# Mutating a nanobody against ferrous iron transport protein A

The target was ferrous iron transport protein A from Desulfovibrionaceae: MDRREDDNRTHLGAIAPGGQCTVARVGCDGCLGQRLGDLGLVPGETVTVVRNAPLRDPIEIKVSGFLVSLRRCEASLVEVTAK

The starting nanobody, numbered sequentially like the target: QVQLQESGGGLVQAGGSLRLSCAASGNISSIYSTGWYRQAPGKERELVASIDDDGDTDYADSVKGRFTISRDNAKNTVYLQMNSLKPEDTAVYYCAAEPLWYVRRPDIPLEESFYWGQGTQVTVSS

The predicted pose of the binder on its target:
Amino acid sequence: MDRREDDNRTHLGAIAPGGQCTVARVGCDGCLGQRLGDLGLVPGETVTVVRNAPLRDPIEIKVSGFLVSLRRCEASLVEVTAK
Amino acid sequence: QVQLQESGGGLVQAGGSLRLSCAASGNISSIYSTGWYRQAPGKERELVASIDDDGDTDYADSVKGRFTISRDNAKNTVYLQMNSLKPEDTAVYYCAAEPLWYVRRPDIPLEESFYWGQGTQVTVSS
């Protein structure tokens, strides 16, 4: 679908270490979606990927002043706009 | 809560082999990966080898080709087979398990979120 709101739409798992992004949408519901939202992963929130290295699956992100672990499969469900 | 119990350490001559075991108990479904770390006197603790829940492994450059990490899911045990041991491998070896989920403050080291064993001494004599 053609969306004109932002040309840099991707997912959180694709953001390199040190990269910042803004949450556009969380593509899951139920307990996982609620948990991601409780961690601050909600539309409009700024996220920094701290670590995304082969030795570390899960990835580590900074959101709302905290460092949070996510599996790559979980991160792929978080749609973001890269900065 | 997860508890980790290491075993298999000891004294061995250079060129020898040892197998370390790390048995996990408690809420083991909360573990994402298990690894072996070592700390020699006067040195920083370093990662030796790790294995994740998909079976993917990684090794420190200093042990590649000599050490093998493996997992027995039926026994909830992770092994480190250490071959061609050198005096430089002398250290306390710790088993550590990375939790599937964590939240931490930026000033707290990541490793404080891990579950740690008590350590087992490996001594390699020349």

All structures and binding outcomes here were predicted from models of the complex, not measured.

## L110E

The CDR3 mutant L110E ranked lower than the starting design and could not be placed reliably on the target. The leucine had only grazed target R51 and E60. A negative charge near E60 may have been unwelcome, although R51 offered an opposite charge.

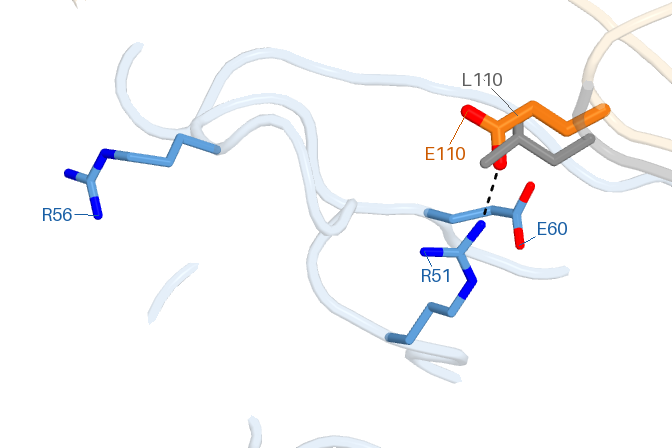
L110E near target R51, R56 and E60, with the old side chain gray, the new one orange and target residues blue. In every panel, a dashed line is a polar contact in that particular model; the description keeps to bonds found in a majority of the models.

## L100S

L100S, also in CDR3, scored below the starting design. The leucine had rested against target R71 while its backbone hydrogen-bonded to target S69. Serine gave no dependable binding mode, perhaps because this design needed the larger side chain's packing.

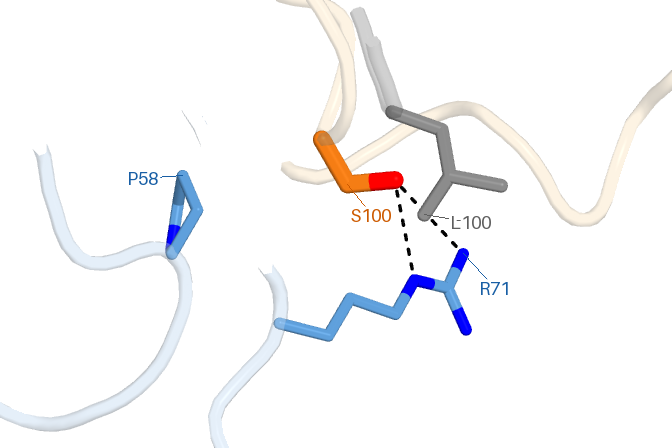
L100S beside target P58 and R71.

## Y32L

With Y32L in CDR1, the ranking was essentially unchanged, and the starting design was kept. Leucine preserved the packing against target D57 and P58 but gave up the tyrosine's contact with R71 and its hydrogen bond to the D57 backbone. Those interactions appeared dispensable.

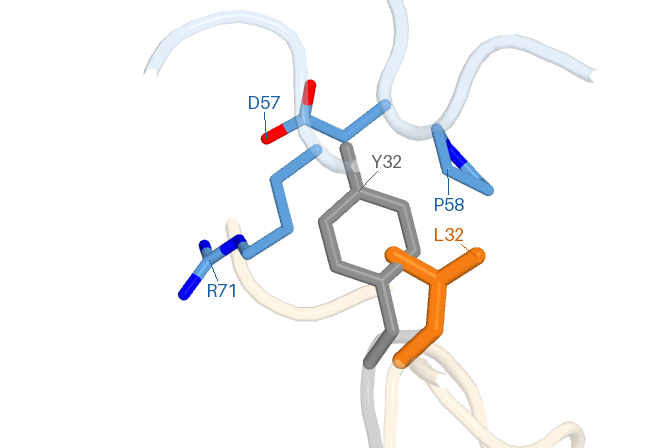
Y32L with target D57, P58 and R71.

## Y32L, D52R and W101F

Combining Y32L, D52R and W101F improved the modelled interface, and this mutant became the best design so far. In CDR2, D52 had made no lasting contact, whereas arginine hydrogen-bonded to the backbone of target D57 and lay against target R56 despite their like charges. Binder L32 leaned on target P58. In CDR3, W101 had packed against the target's helical L32, R35, L39 and E74, but phenylalanine only brushed L39 and S69.

Since Y32L alone had been neutral, the gain probably involved one or both of the other mutations, whose effects were not separated.

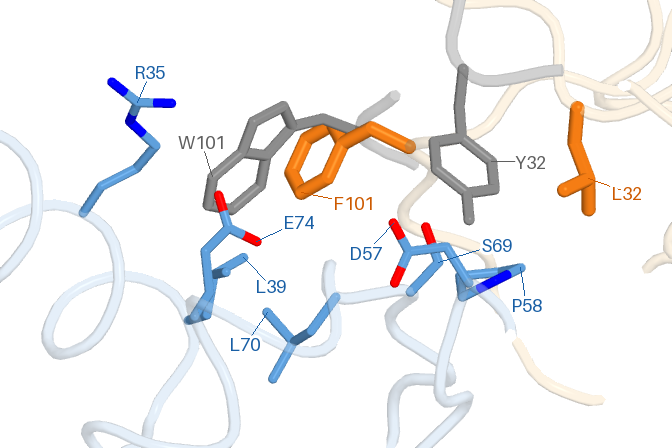
W101F and Y32L among target R35, L39, D57, P58, S69, L70 and E74.

## L32F, R105Q and L110A

The mutant carrying L32F, R105Q and L110A ranked far below the best design so far, with no trustworthy placement. Binder L32 had packed against target P58 and binder R105 against target F66, while binder L110 skimmed target R51. Glutamine may have covered F66 less well than the long arginine, but no single mutation could be blamed.

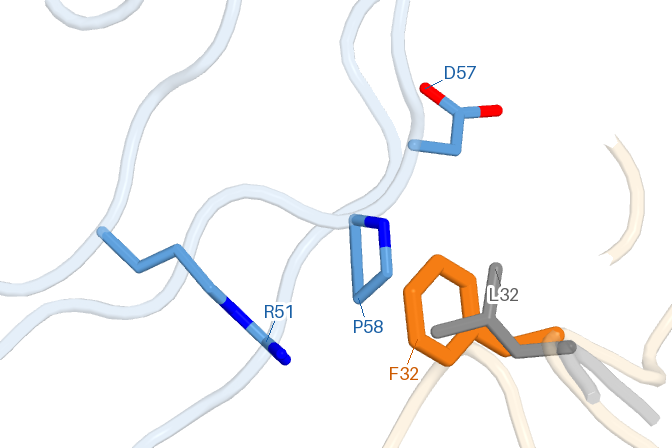
L32F near target R51, D57 and P58.

## R104L

R104L in CDR3 made the modelled interface deteriorate sharply, leaving the binding mode uncertain. The arginine had formed a salt bridge with target E60, packed against target L67 and paired with the L67 backbone. Leucine could in principle keep the packing and backbone bond, so the missing positive charge was the likeliest cause.

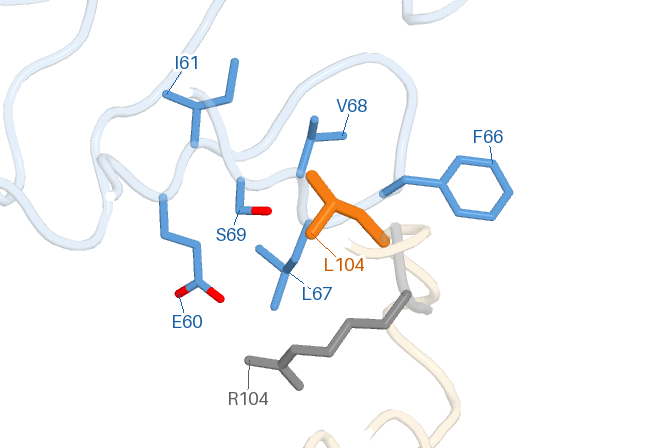
R104L laid onto the earlier design's pose, with target E60, F66, L67, V68 and S69.

## E98N, L100W and V103L

Together, the CDR3 mutations E98N, L100W and V103L ranked much worse and yielded no convincing complex. Binder E98 had been only marginally in touch with target R51. However, binder L100 had fitted against target D57, P58 and R71, and binder V103 against target F66 and V68. Enlarging both side chains may have crowded the interface.

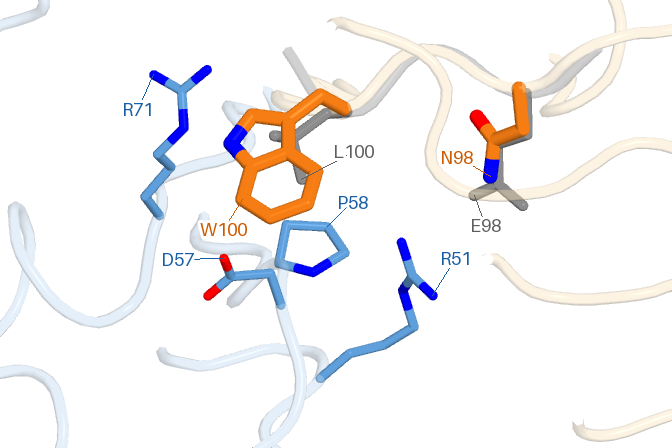
L100W and E98N laid onto the earlier design's pose, near target R51, D57, P58 and R71.

## L110E with L32, R52 and F101 present

Applied to the best design so far, L110E scored far below it and again lacked a reliable placement. The leucine had made only glancing contact with target R51, which did not explain so large a loss. It may have helped shape CDR3 itself.

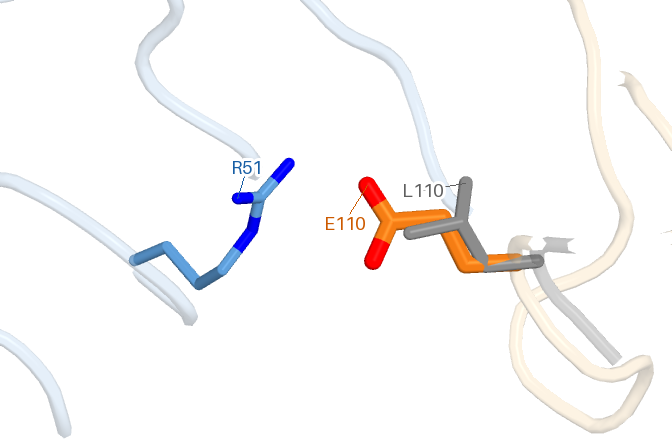
L110E laid onto the earlier design's pose, beside target R51.

## D56G

The CDR2 mutant D56G ranked about level with the best design so far and was not carried forward. Glycine removed the aspartate's salt bridge to target R56, and binder R52 lost its hydrogen bond to the target D57 backbone. Neither seemed essential here, possibly because exposed polar groups can bond with water instead.

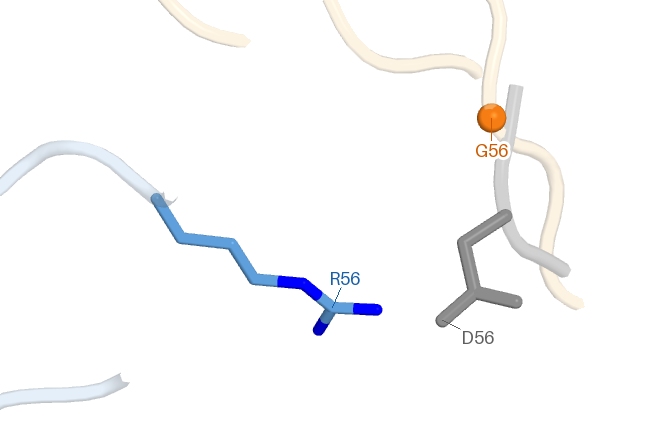
D56G next to target R56.

## V103W

V103W ranked lower. The valine had nestled against F66 and V68 on a target strand, whereas the tryptophan mutant had no well-defined binding mode. Its broad rings were probably too bulky for this hydrophobic site.

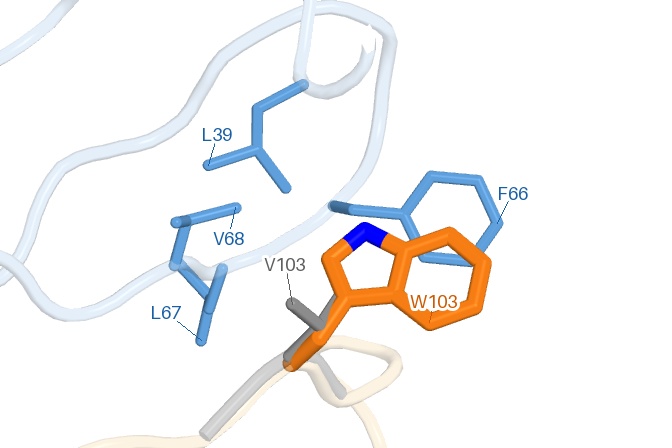
V103W with target L39, F66, L67 and V68.

## L100S with L32, R52 and F101 present

This time L100S ranked far higher and became the best design so far. Serine gave up the leucine's packing against target D57 and P58 but kept the contact with R71 and the backbone hydrogen bond to S69. Elsewhere, the backbone of binder S29 gained a hydrogen bond to target R71, and binder D56 came to rest against target R56.

The smaller residue may have let CDR1 and CDR2 settle closer. Because the same mutation had hurt the starting design, its benefit evidently depended on one or more of Y32L, D52R and W101F.

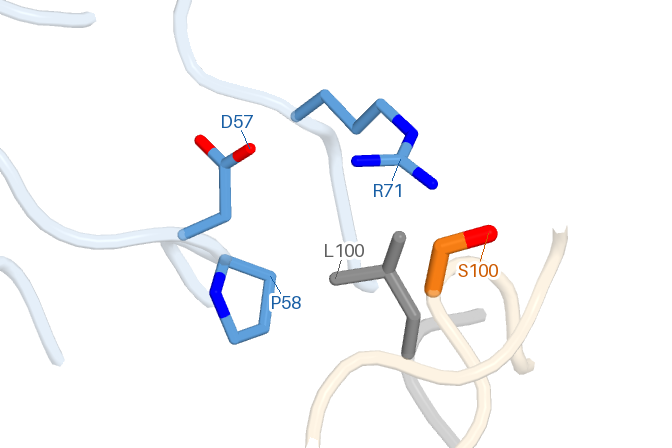
L100S beside target D57, P58 and R71.

## S29Y, D56I and V103D

With S29Y, D56I and V103D, the modelled interface deteriorated greatly, and the nanobody bound in a different orientation. Binder position 29 lost its backbone bond to target R71, and binder position 56 traded target R56 for P17. Binder D103 made no persistent contact. Putting a charge against the nonpolar target F66 and V68 was a plausible cause, though it was not tested alone.

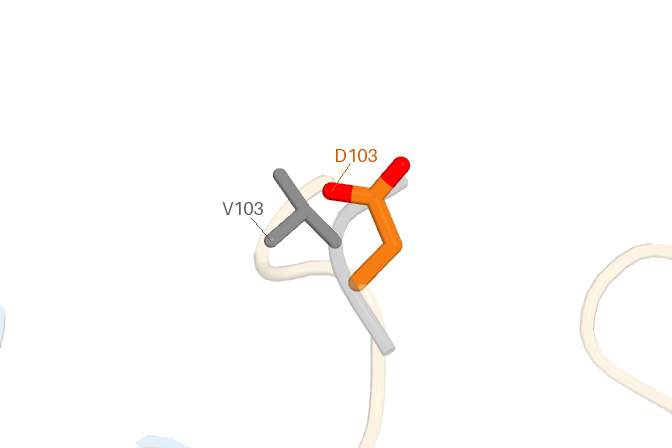
V103D with the old binder laid onto the new pose, where no target residue is close enough to be drawn.

## D56K

D56K scored below the best design so far. Lysine lost the aspartate's packing and salt bridge with target R56, and binder R52 no longer bonded to the target D57 backbone. Glycine had lost the same polar bonds at little cost in an earlier design, so the added positive charge near both arginines may have mattered more.

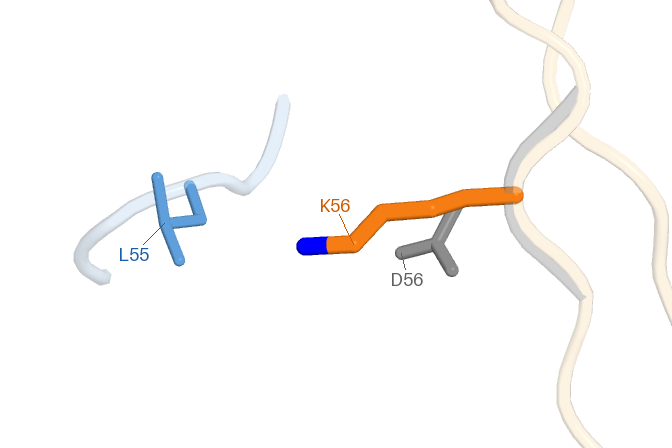
D56K near target L55, with the old binder laid onto the new pose.

## S100W, F101A and R104G

The mutant combining S100W, F101A and R104G ranked far worse and could not be positioned with confidence. It added bulk beside target R71, removed the ring that had packed against target R35 and L39, and deleted the side chain that bridged to target E60. Any of these could have contributed, and losing R104 had already proved costly alone.

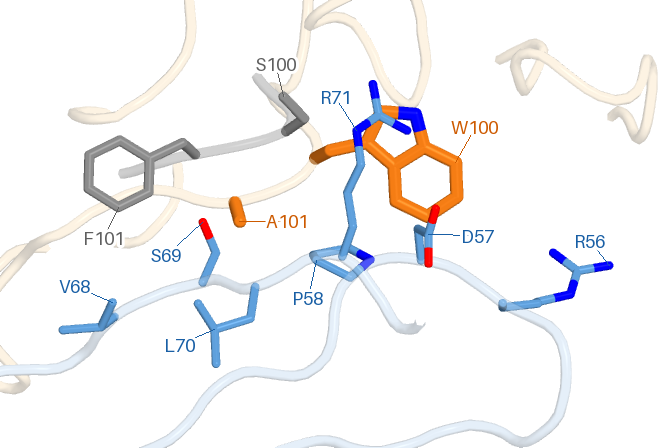
S100W and F101A laid onto the earlier design's pose, near target R56, D57, P58, V68, S69, L70 and R71.

## Y102S

Y102S in CDR3 ranked higher and became the best design so far. Serine kept the backbone pairing with target S69 but lost the tyrosine's packing and its hydrogen bonds to target R51 and E60. Binder F101 gained contact with target V68. Meanwhile, binder D56 stopped packing against target R56, binder E98 lost a salt bridge to target R51, and binder S100 lost its backbone bond to target S69.

So many losses made the gain hard to explain from contacts, although removing the ring may have let CDR3 sit more comfortably along the strand.

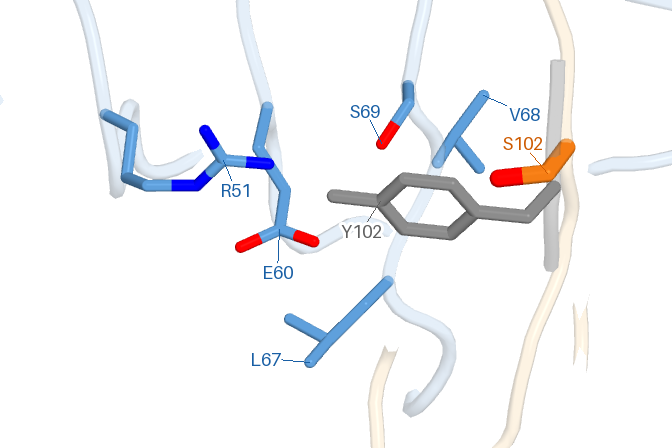
Y102S with target R51, E60, L67, V68 and S69.

## S100R

S100R scored far below the best design so far. Arginine still touched target R71 and added a salt bridge to target D57, but brought its positive charge close to R71. Binder S29 lost its bond to target R71, and binder P106 lost contact with target G65. Repulsion and bulk probably outweighed the new salt bridge.

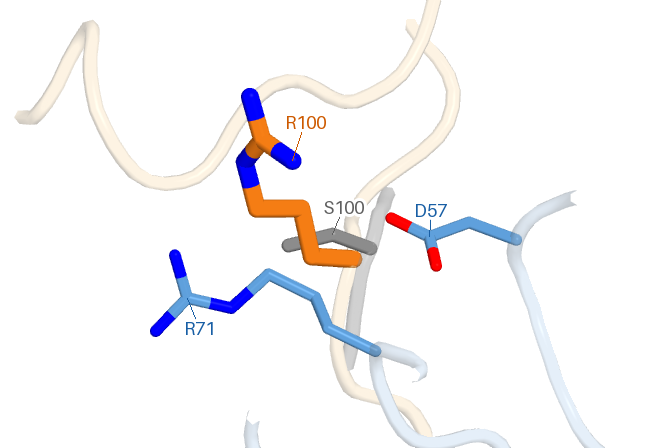
S100R with target D57 and R71.

## P106Y

The CDR3 mutant P106Y ranked worse. Proline had packed against target G65 and L67. Tyrosine kept L67, reached target K62 and formed a backbone hydrogen bond with G65. These additions did not account for the decline, which may have reflected the loss of proline's rigidity.

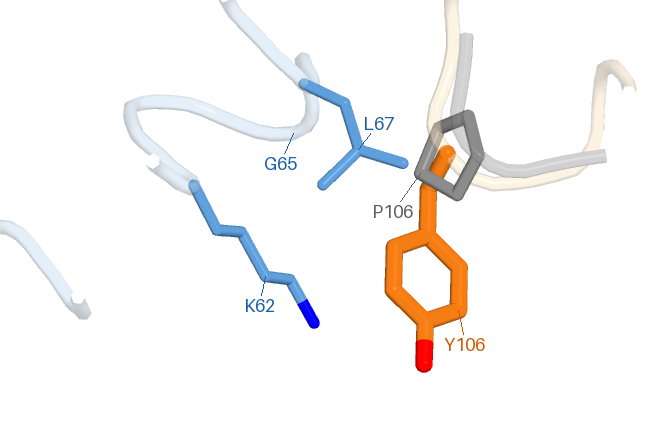
P106Y among target K62, G65 and L67.

## The final design

The best design overall carried Y32L, D52R, L100S, W101F and Y102S. It ranked far above the starting design, and its interface was predicted with confidence.

Its sequence was: QVQLQESGGGLVQAGGSLRLSCAASGNISSILSTGWYRQAPGKERELVASIRDDGDTDYADSVKGRFTISRDNAKNTVYLQMNSLKPEDTAVYYCAAEPSFSVRRPDIPLEESFYWGQGTQVTVSS

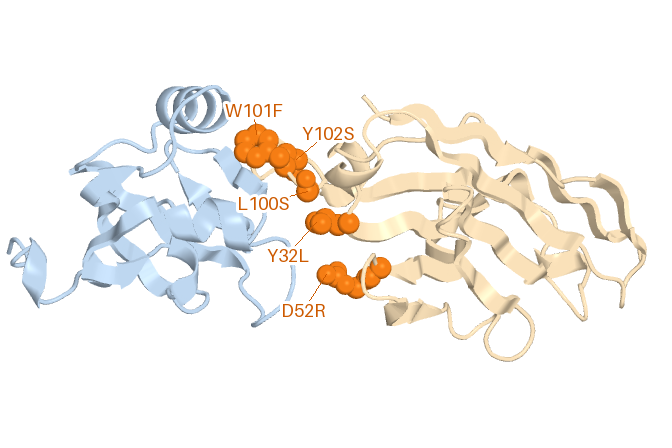
The final complex, with the target pale blue, the binder pale orange and side chains that differ from the start as orange spheres.

## What this target wants from a binder

The predictions favored a CDR3 lying along the target's F66–L70 strand, with binder S102 and R104 pairing through their backbones with target S69 and L67. They favored arginine at binder position 104, facing target E60, and a compact hydrophobic residue at 103, against target L39, F66 and V68. Binder F101 covered target R35, V68 and L70, binder R105 lay on target F66, and proline was preferred to tyrosine at 106. Serine suited position 102, and suited 100 only after the earlier mutations.

Around the target's loops, binder L32 packed against D57 and P58, binder R52 bonded to the D57 backbone, and binder S29 and D53 engaged R71. Binder D56 paired with target R56, though glycine had been tolerated there.

The predictions disfavored tryptophan at binder position 103, positive charge at 56 or 100, glutamate at 110 and the removal of R104. Overall, they favored side chains that fitted their surroundings, even when larger ones made more contacts.